# Fitting a helical minibinder to an HPt domain

How does a small protein grip a surface that is oily in the middle and acidic along one edge? That is the problem posed by this HPt domain-containing protein from Erythrobacteraceae, where leucines, a valine and aromatic rings lie beside aspartates and glutamates. All the structures and binding effects discussed here are computed; none is measured.

The target: MKGRPPVDDPIEEETDPELRALFEQRRQASLDAVDAALASHSIDAEQKQEIAELLHQVTGVAAYFGEADLGERCRVDERRLLQSADQQETRQLLEMLRPRLAGCETPPS

The starting binder, 82 residues in three helices: STPLERKIRREVRALRQMLDVLQRVADERNPFFAEAFYLRIKERIAELKRDMAEAGQSPDEADELERRADRIYSDHLRVMAQ

Structure prediction before any mutation:
């Protein structure tokens, strides 16, 4: 084969499509929970616990799917989220996390 | 080495990586991924044993991988039942 992939070629072959689907499902659930919390007037402990649990699920497998940076961010943010009591700090954390869950290269600023 | 022998070596390496993931998700008590990874690992080990037999190789390394998978998942189920 030549040495250079075409412009629109998949970056890698999918060998475990059911596992990837589960990862994407958990990633999307995390994003949905973050969006719901950011839309709330006040982010309560139940929402923080729910998000932390979802990030926990993503953290352990993200590197296997080529998302090692996302996995590291989720691991750090899970802990910070559970430690945060300040609404402003919590919102800033979730705003910074959101684009990484969504797959954006540049977080909104 | 033959193409089949290279495939076997790559699959063993891939399975060891998957077992490291299974161990991690089990340690983290992740029910959504522990079963999914375990079942996929078992499927790929079965295929690996078939390839090893075709290549005239002993299944010993595949049996070791399978024992590790079964131990991790059995321990996971015990912990999650608490």
């Amino acid at each position: 084969m030549k040495g250079r992939p075409p412009v629109d070629d998949p970056i890698e072959e999918e060998t475990d499509p059911e596992l990837r689907a589960l990862f994407e499902q958990r990633r999307q659930a995390s994003l949905d929970a973050v969006d719901a919390a950011l839309a709330s007037h006040s982010i309560d402990a139940e929402q923080k616990q729910e998000i932390a649990e979802l990030l926990h699920q993503v953290t352990g497998v993200a590197a296997y799917f080529g998302e090692a940076d996302l996995g590291e961010r989720c691991r750090v943010d899970e802990r910070r989220l559970l430690q945060s009591a300040d609404q402003q700090e919590t919102r800033q954390l979730l705003e910074m996390l959101r684009p990484r869950l969504a797959g954006c290269e540049t977080p909104p600023s | 080495s033959t193409p089949l022998e290279r495939k076997i070596r790559r699959e063993v390496r891939a399975l060891r990586q998957m077992l490291d993931v299974l161990q991690r998700v089990a340690d983290e008590r992740n029910p959504f991924f522990a079963e999914a990874f375990y079942l996929r690992i078992k499927e790929r080990i079965a295929e690996l044993k078939r390839d090893m037999a075709e290549a005239g190789q002993s299944p010993d390394e595949a049996d070791e991988l399978e024992r590790r998978a079964d131990r991790i998942y059995s321990d996971h189920l015990r912990v999650m039942a608490q």

Each candidate is made from the baseline, the best design so far, and compared with it. Replaced residues always belong to the binder.

## The central helix and its neighbours

What do proline in place of Glu28, tyrosine in place of Phe33 and histidine in place of Arg44 do to affinity? Glu28 makes a backbone hydrogen bond with target His56, Phe33 nestles among target Leu22, Phe23, Arg26, Gln57 and Val61, and Arg44 forms a salt bridge with target Asp16.

They lower predicted affinity sharply. Tyr33 keeps the same neighbours, but Pro28 loses its bond and His44 offers only a hydrogen bond. Binder Asp27 and Arg29 now reach target His56, evidently without compensating. Any of the three replacements could be responsible.

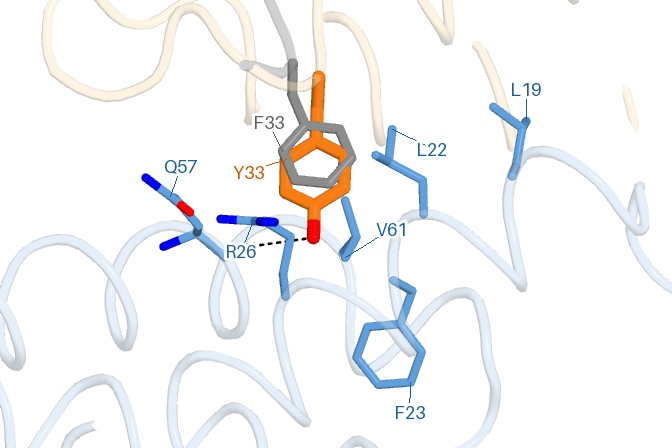
Tyrosine in place of Phe33 near target Leu22, Phe23 and Val61, with the old side chain gray, the new one orange and target residues blue. Only one of the repeated predictions is pictured each time, with dashes for its possible hydrogen bonds; the text counts only contacts that most of the models share.

Does histidine in place of Glu28, alone, improve recognition of the target's His56 region?

No; predicted recognition is about the same, and the baseline stays. His28 keeps the backbone hydrogen bond, which plausibly needs no particular side-chain charge.

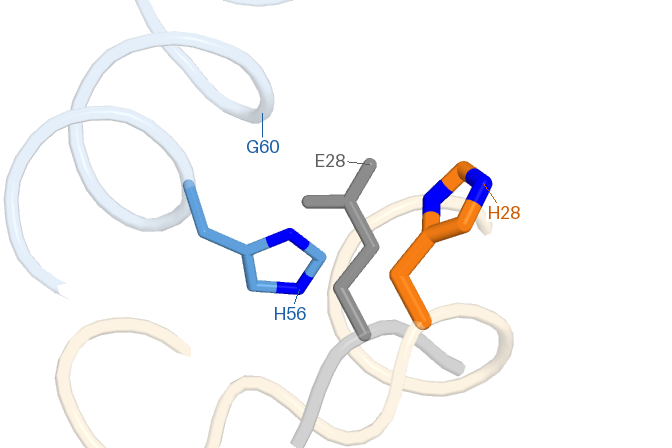
Histidine in place of Glu28, with target His56 and Gly60.

Would leucine in place of Phe37 hold the target more firmly? The ring rests against target Leu19, Val61, Tyr64 and Phe65.

No, far less firmly in the model. Leu37 only grazes Leu19. Being hydrophobic seems insufficient here: it probably takes a broad ring to span this patch.

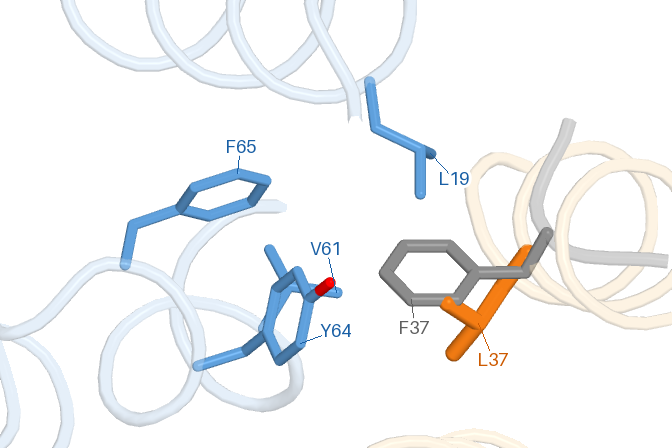
Leucine in place of Phe37, with target Leu19, Val61, Tyr64 and Phe65.

What happens with tryptophan in place of Val21, valine in place of Phe33 and leucine in place of Ala36? Val21 leans on target Tyr64, Phe33 fills its pocket, and Ala36 skims target Leu19 and Leu22.

Predicted affinity falls steeply. Trp21 adds target Ala63 and Leu36 presses on both leucines, but Val33 keeps only target Gln57 and Val61. The binder shifts, and its first helix loses hold of target Gly60 and His56. Redistributing bulk this way may spoil the overall fit.

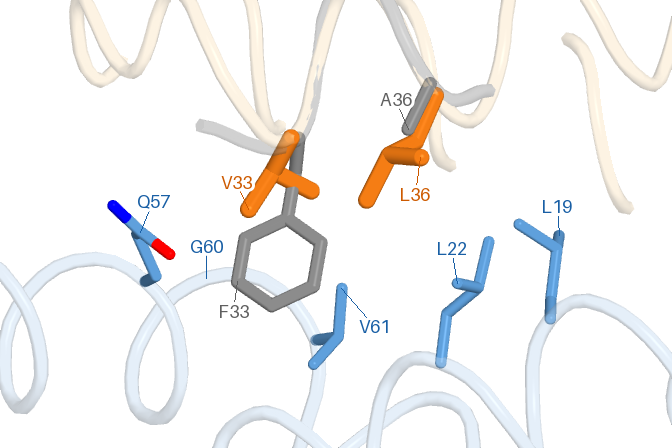
Valine in place of Phe33 and leucine in place of Ala36 near target Leu19, Leu22 and Val61, with the old binder laid onto the new pose.

## The acidic edge and the outer positions

Does asparagine in place of Arg40 improve recognition? The arginine forms a salt bridge with target Asp16, bonds to the backbone of target Thr15 and lies along target Leu19.

No, predicted recognition worsens. Asn40 retains only Leu19, presumably lacking the length and charge to engage the acidic loop.

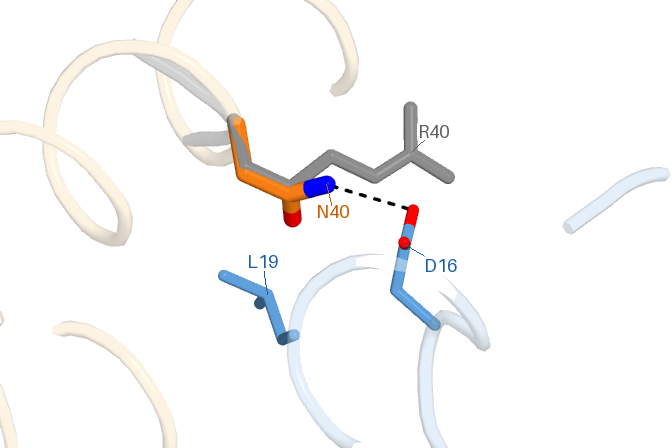
Asparagine in place of Arg40 near target Asp16 and Leu19, with the old binder laid onto the new pose.

And would glutamate in place of Val79, a third-helix residue with no lasting target contact, give a firmer hold?

Yes, the predicted hold is firmer, and this candidate becomes the baseline. Glu79 also stays clear of the target. Elsewhere, binder Arg40 gains a salt bridge with target Glu18, an acid that binder Glu43 also approaches, while binder Phe32 and Phe37 lose target Gln57 and Phe65 respectively. The new bridge may help, but how this distant replacement acts is unclear.

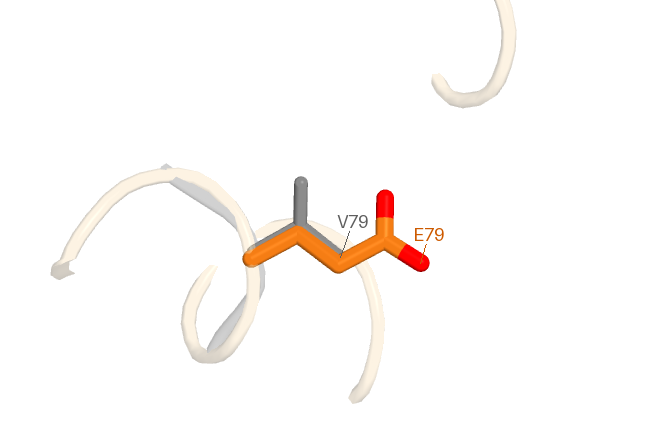
Glutamate in place of Val79, with the old binder laid onto the new pose and no target residue close enough to draw.

What do lysine in place of Arg10, asparagine in place of Ala14 and histidine in place of Arg24 do to affinity? Arg10 has no steady partner, Ala14 brushes target Glu14, and Arg24 bonds to the backbone of target Gly60.

They leave predicted affinity essentially unchanged and are not kept. Lys10 pairs with target Glu14, Asn14 has no regular contact, and His24 merely rests on Gly60. Gains and losses may cancel, or all may be minor.

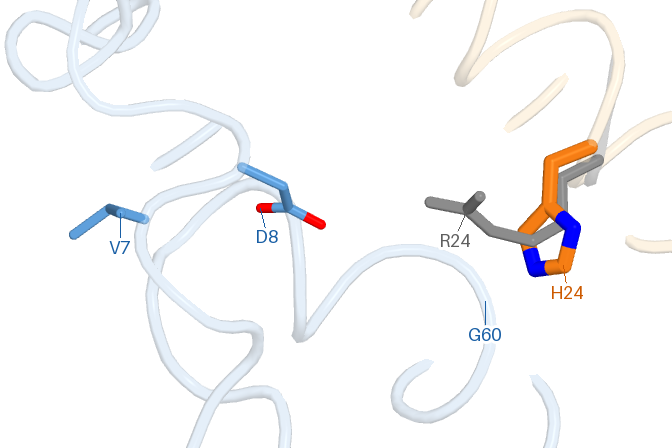
Histidine in place of Arg24, with target Val7, Asp8 and Gly60.

Does glutamate in place of Ala14, that light contact with target Glu14, improve recognition?

No, computed recognition worsens. The new carboxylate sits near target Glu12, and binder Arg40 loses target Glu18, although Phe32 and Phe37 regain their lost contacts. Repulsion from the acidic loop is a likely cause.

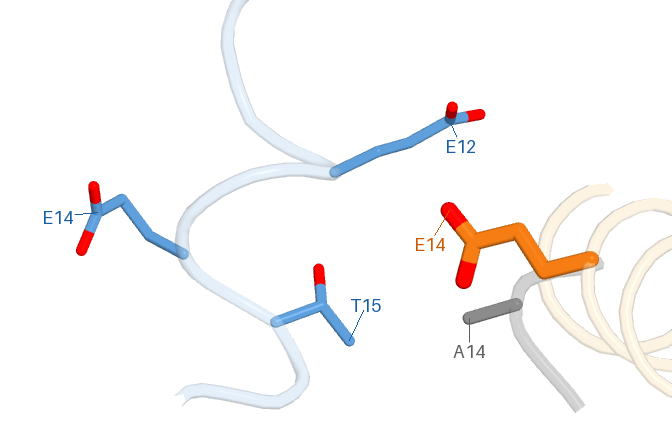
Glutamate in place of Ala14, with target Glu12, Glu14 and Thr15.

## Around the hydrophobic patch

Is the target held more firmly with histidine in place of Glu28, valine in place of Ala36 and aspartate in place of Arg40? The originals bond to target His56, skim target Leu19 and Leu22, and bridge target Asp16 and Glu18, respectively.

No, the prediction is far weaker, with no reliable placement of the binder. Since His28 is harmless alone, suspicion falls on an acid facing two acids, on crowding at position 36, or on both.

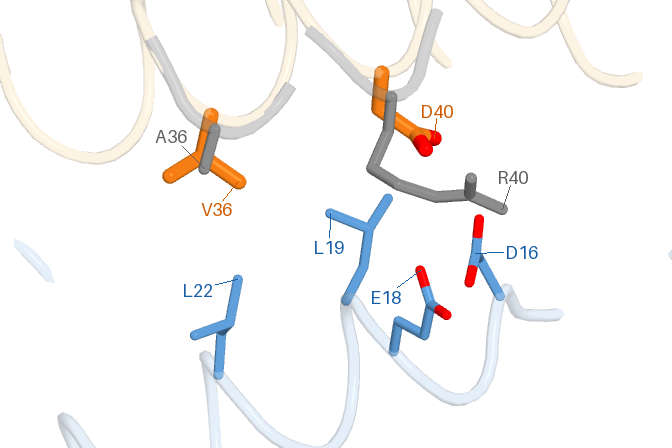
Aspartate in place of Arg40 and valine in place of Ala36, with target Asp16, Glu18, Leu19 and Leu22.

What about tyrosine in place of Asp20, alanine in place of Val25 and proline in place of Phe32? Asp20 has no steady partner, Val25 covers target Gly60, and Phe32 lies against target Leu22 and Arg26.

Predicted affinity drops greatly. Tyr20 finds no partner, Ala25 falls short of Gly60, and Pro32 hardly reaches Leu22. Lost packing probably matters, though the shares cannot be separated.

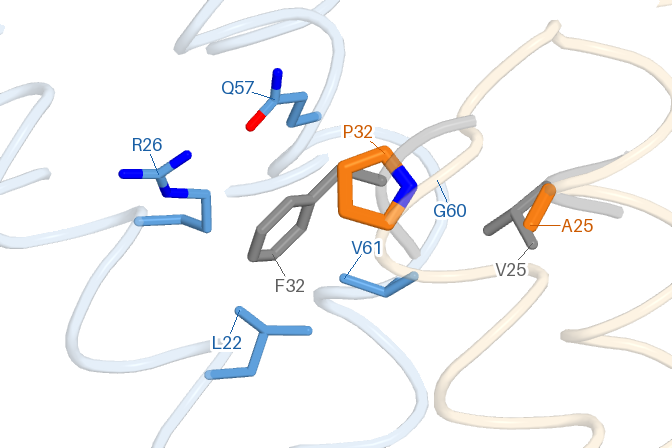
Proline in place of Phe32 and alanine in place of Val25, with target Leu22, Arg26 and Gly60.

Does valine in place of Ala34, which has no regular contact with the target, improve recognition?

No, modelled recognition worsens. Val34 makes no contact either, so the interface offers no explanation. Valine's branched side chain may suit the helix less well.

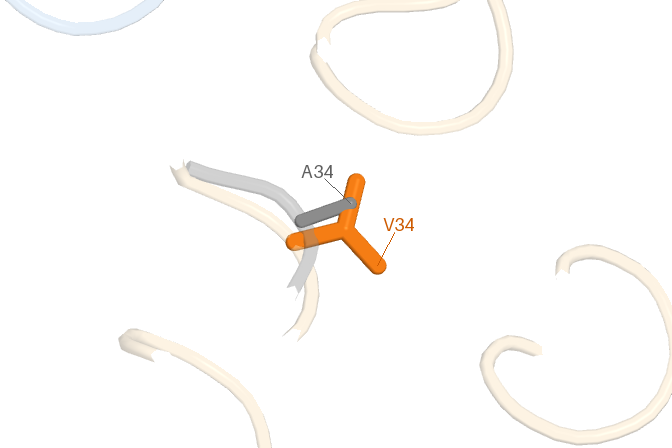
Valine in place of Ala34, with no target residue close enough to draw.

Would methionine in place of Ala36, just within reach of target Leu19 and Leu22, tighten the hold?

No, the predicted hold is much looser, even though Met36 settles against Leu22. Leucine and valine here also belong to poor candidates, but this one isolates the position. There seems to be room only for a small side chain.

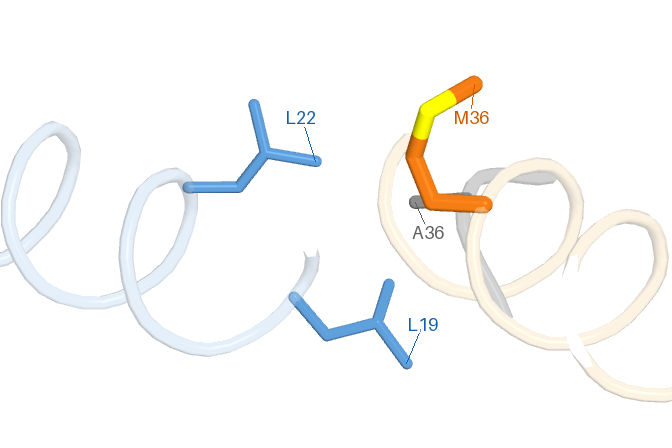
Methionine in place of Ala36, with target Leu19 and Leu22.

What do alanine in place of Pro31, threonine in place of Glu61 and glutamine in place of Leu65 do to affinity? The first lies at the start of the second helix, the others in the third, and none steadily touches the target.

They raise predicted affinity, and all three join Glu79 in the baseline. The new residues also stay off the target. Binder Phe32 regains target Gln57, while Arg40 lies less closely against target Asp16 but keeps the salt bridge. An effect on the binder's own shape is plausible, though no single replacement can be credited.

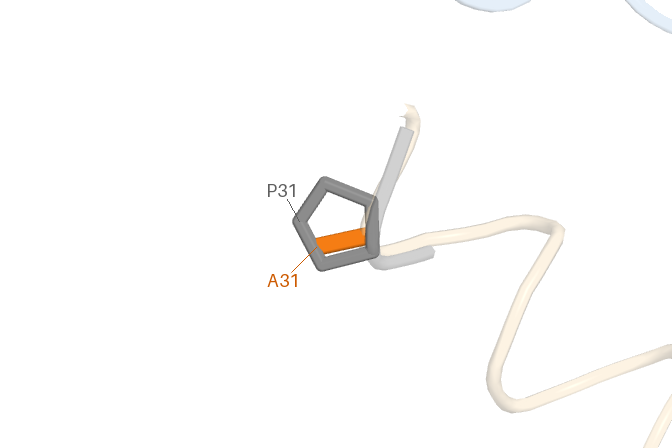
Alanine in place of Pro31, with no target residue close enough to draw.

## The aromatic cluster and its flanks

Does threonine in place of Phe33 improve recognition? Recall that this ring sits among target Leu22, Phe23, Arg26, Gln57 and Val61.

No, predicted recognition is far worse. Thr33 only brushes Gln57 and Val61, and binder Asn30 loses its hydrogen bond to the Gln57 backbone. A small polar residue probably leaves the pocket unfilled.

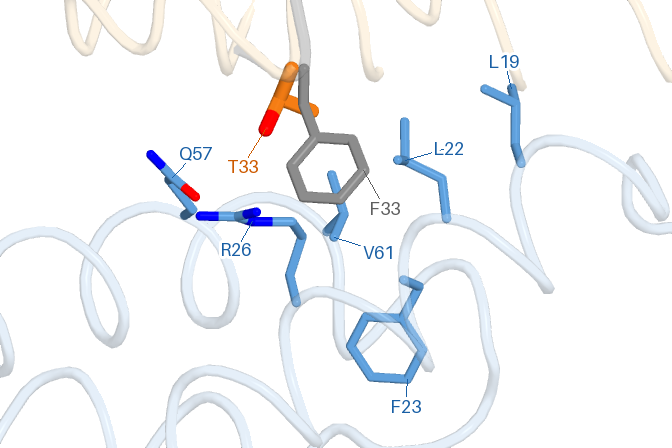
Threonine in place of Phe33, with target Leu22, Phe23, Arg26, Gln57 and Val61.

Would lysine in place of Gln17, glutamine in place of Phe32 and methionine in place of Phe37 bind more firmly? Gln17 touches target Tyr64; Phe32 meets target Leu22, Arg26 and Gln57; Phe37 meets target Leu19, Val61 and Tyr64.

No, far less firmly by prediction, and no trustworthy arrangement emerges. Removing two rings from the centre is the likeliest reason, although Lys17 may contribute.

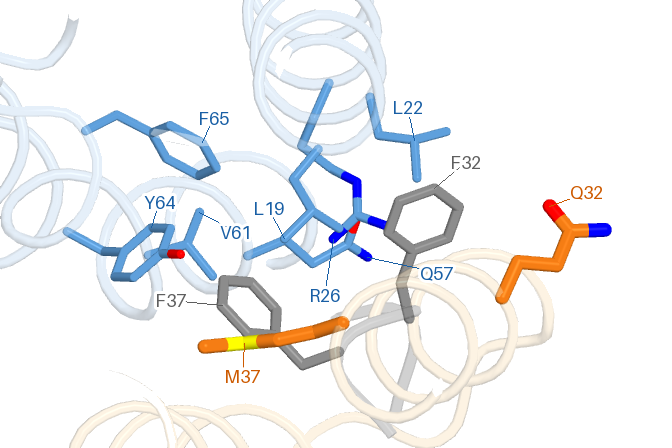
Methionine in place of Phe37 and glutamine in place of Phe32, with target Leu19, Leu22, Arg26, Val61 and Tyr64.

What follows from valine in place of Phe33, leucine in place of Phe37 and phenylalanine in place of Glu43? The two original rings cover the hydrophobic patch, while Glu43 sits near the like-charged target Glu18.

Predicted affinity plunges, and again the binder's position is uncertain. Leu37 is already costly alone, and any relief of repulsion at the edge apparently cannot make up for a depleted centre.

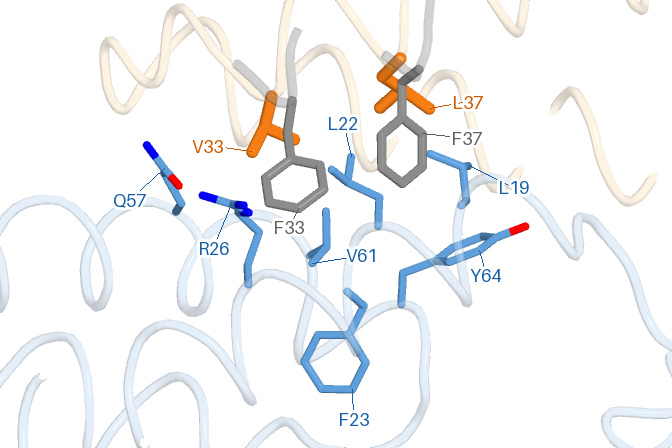
Valine in place of Phe33 and leucine in place of Phe37, with target Leu19, Leu22, Phe23, Val61 and Tyr64.

Is recognition improved by methionine in place of Phe33, isoleucine in place of Arg44 and leucine in place of Lys49? Phe33 occupies its pocket, Arg44 pairs with target Asp16, and Lys49 has no steady partner.

No, predicted recognition worsens. Met33 keeps target Leu22, Arg26 and Val61 but misses Phe23 and Gln57. Ile44 scarcely reaches Asp16, and Leu49 stays away. Despite a new salt bridge between binder Glu28 and target Arg75, the thinner packing and lost Asp16 pairing may both cost something.

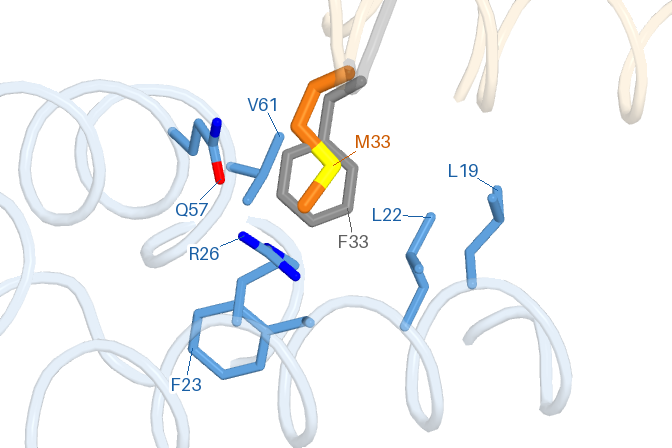
Methionine in place of Phe33, with target Leu22, Phe23, Arg26, Gln57 and Val61.

Would glutamine in place of Arg40, which bridges target Asp16 and Glu18 and lies along target Leu19, give a firmer hold?

No, the modelled hold is weaker. Gln40 keeps Leu19 and hydrogen-bonds to Asp16, but both salt bridges disappear. Taken with asparagine, this suggests that positive charge matters here.

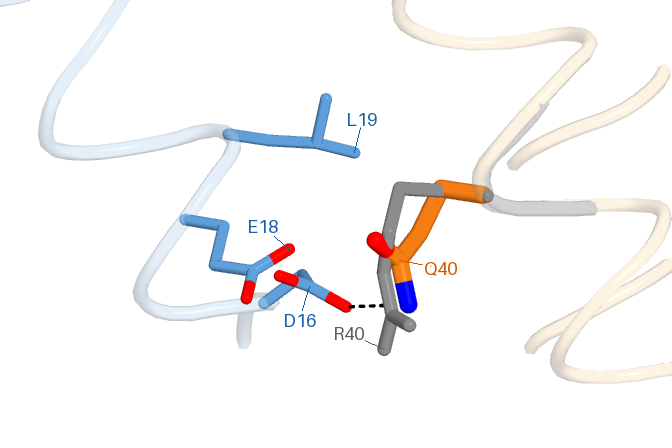
Glutamine in place of Arg40 near target Asp16, Glu18 and Leu19, with the old binder laid onto the new pose.

What do isoleucine in place of Arg10, glutamate in place of Gln17 and glycine in place of Met18 do to affinity? Arg10 grazes target Glu13, Gln17 touches target Tyr64, and Met18 lies against target Asp16 and Tyr64.

They lower predicted affinity greatly. Glu17 keeps Tyr64, but Ile10 and Gly18 have no lasting contacts. Glycine removes packing and tends to loosen helices, while the other two replacements make the binder more negative beside an acidic loop; either effect could contribute.

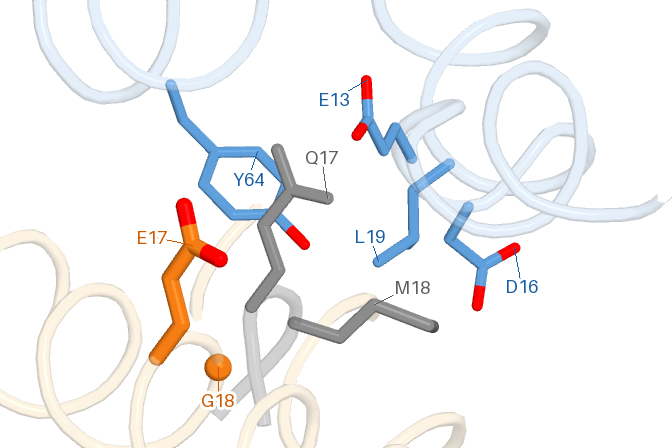
Glycine in place of Met18 and glutamate in place of Gln17, with target Glu13, Asp16, Leu19 and Tyr64.

## The whole interface

The best design carries Ala31, Thr61, Gln65 and Glu79. It is predicted to bind far better than the start, with a confidently modelled interface, although none of these residues steadily touches the target.

Its sequence: STPLERKIRREVRALRQMLDVLQRVADERNAFFAEAFYLRIKERIAELKRDMAEAGQSPDTADEQERRADRIYSDHLREMAQ

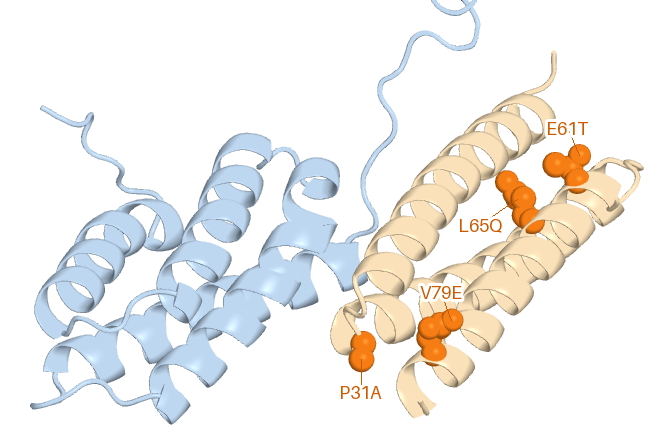
The final complex, with the target pale blue, the binder pale orange and side chains that differ from the start as orange spheres.

So what does this target want? The predictions favor phenylalanine at binder positions 33 and 37, covering the patch around target Leu19, Leu22, Phe23, Val61 and Tyr64, with small Ala36 alongside. They favor a long, positive side chain at 40, facing target Asp16 and Glu18.

Phe32, Arg44, Met18 and Val21 against target Tyr64, and Val25 over target Gly60 also look worth keeping, though they are changed only in combinations. Position 28 accepts glutamate or histidine, with its backbone bond intact.

The predictions argue against shrinking the central rings, enlarging Ala34 or Ala36, neutralizing Arg40, or placing an acid at position 14. With those contacts preserved, the computed gains come from positions outside the contact surface.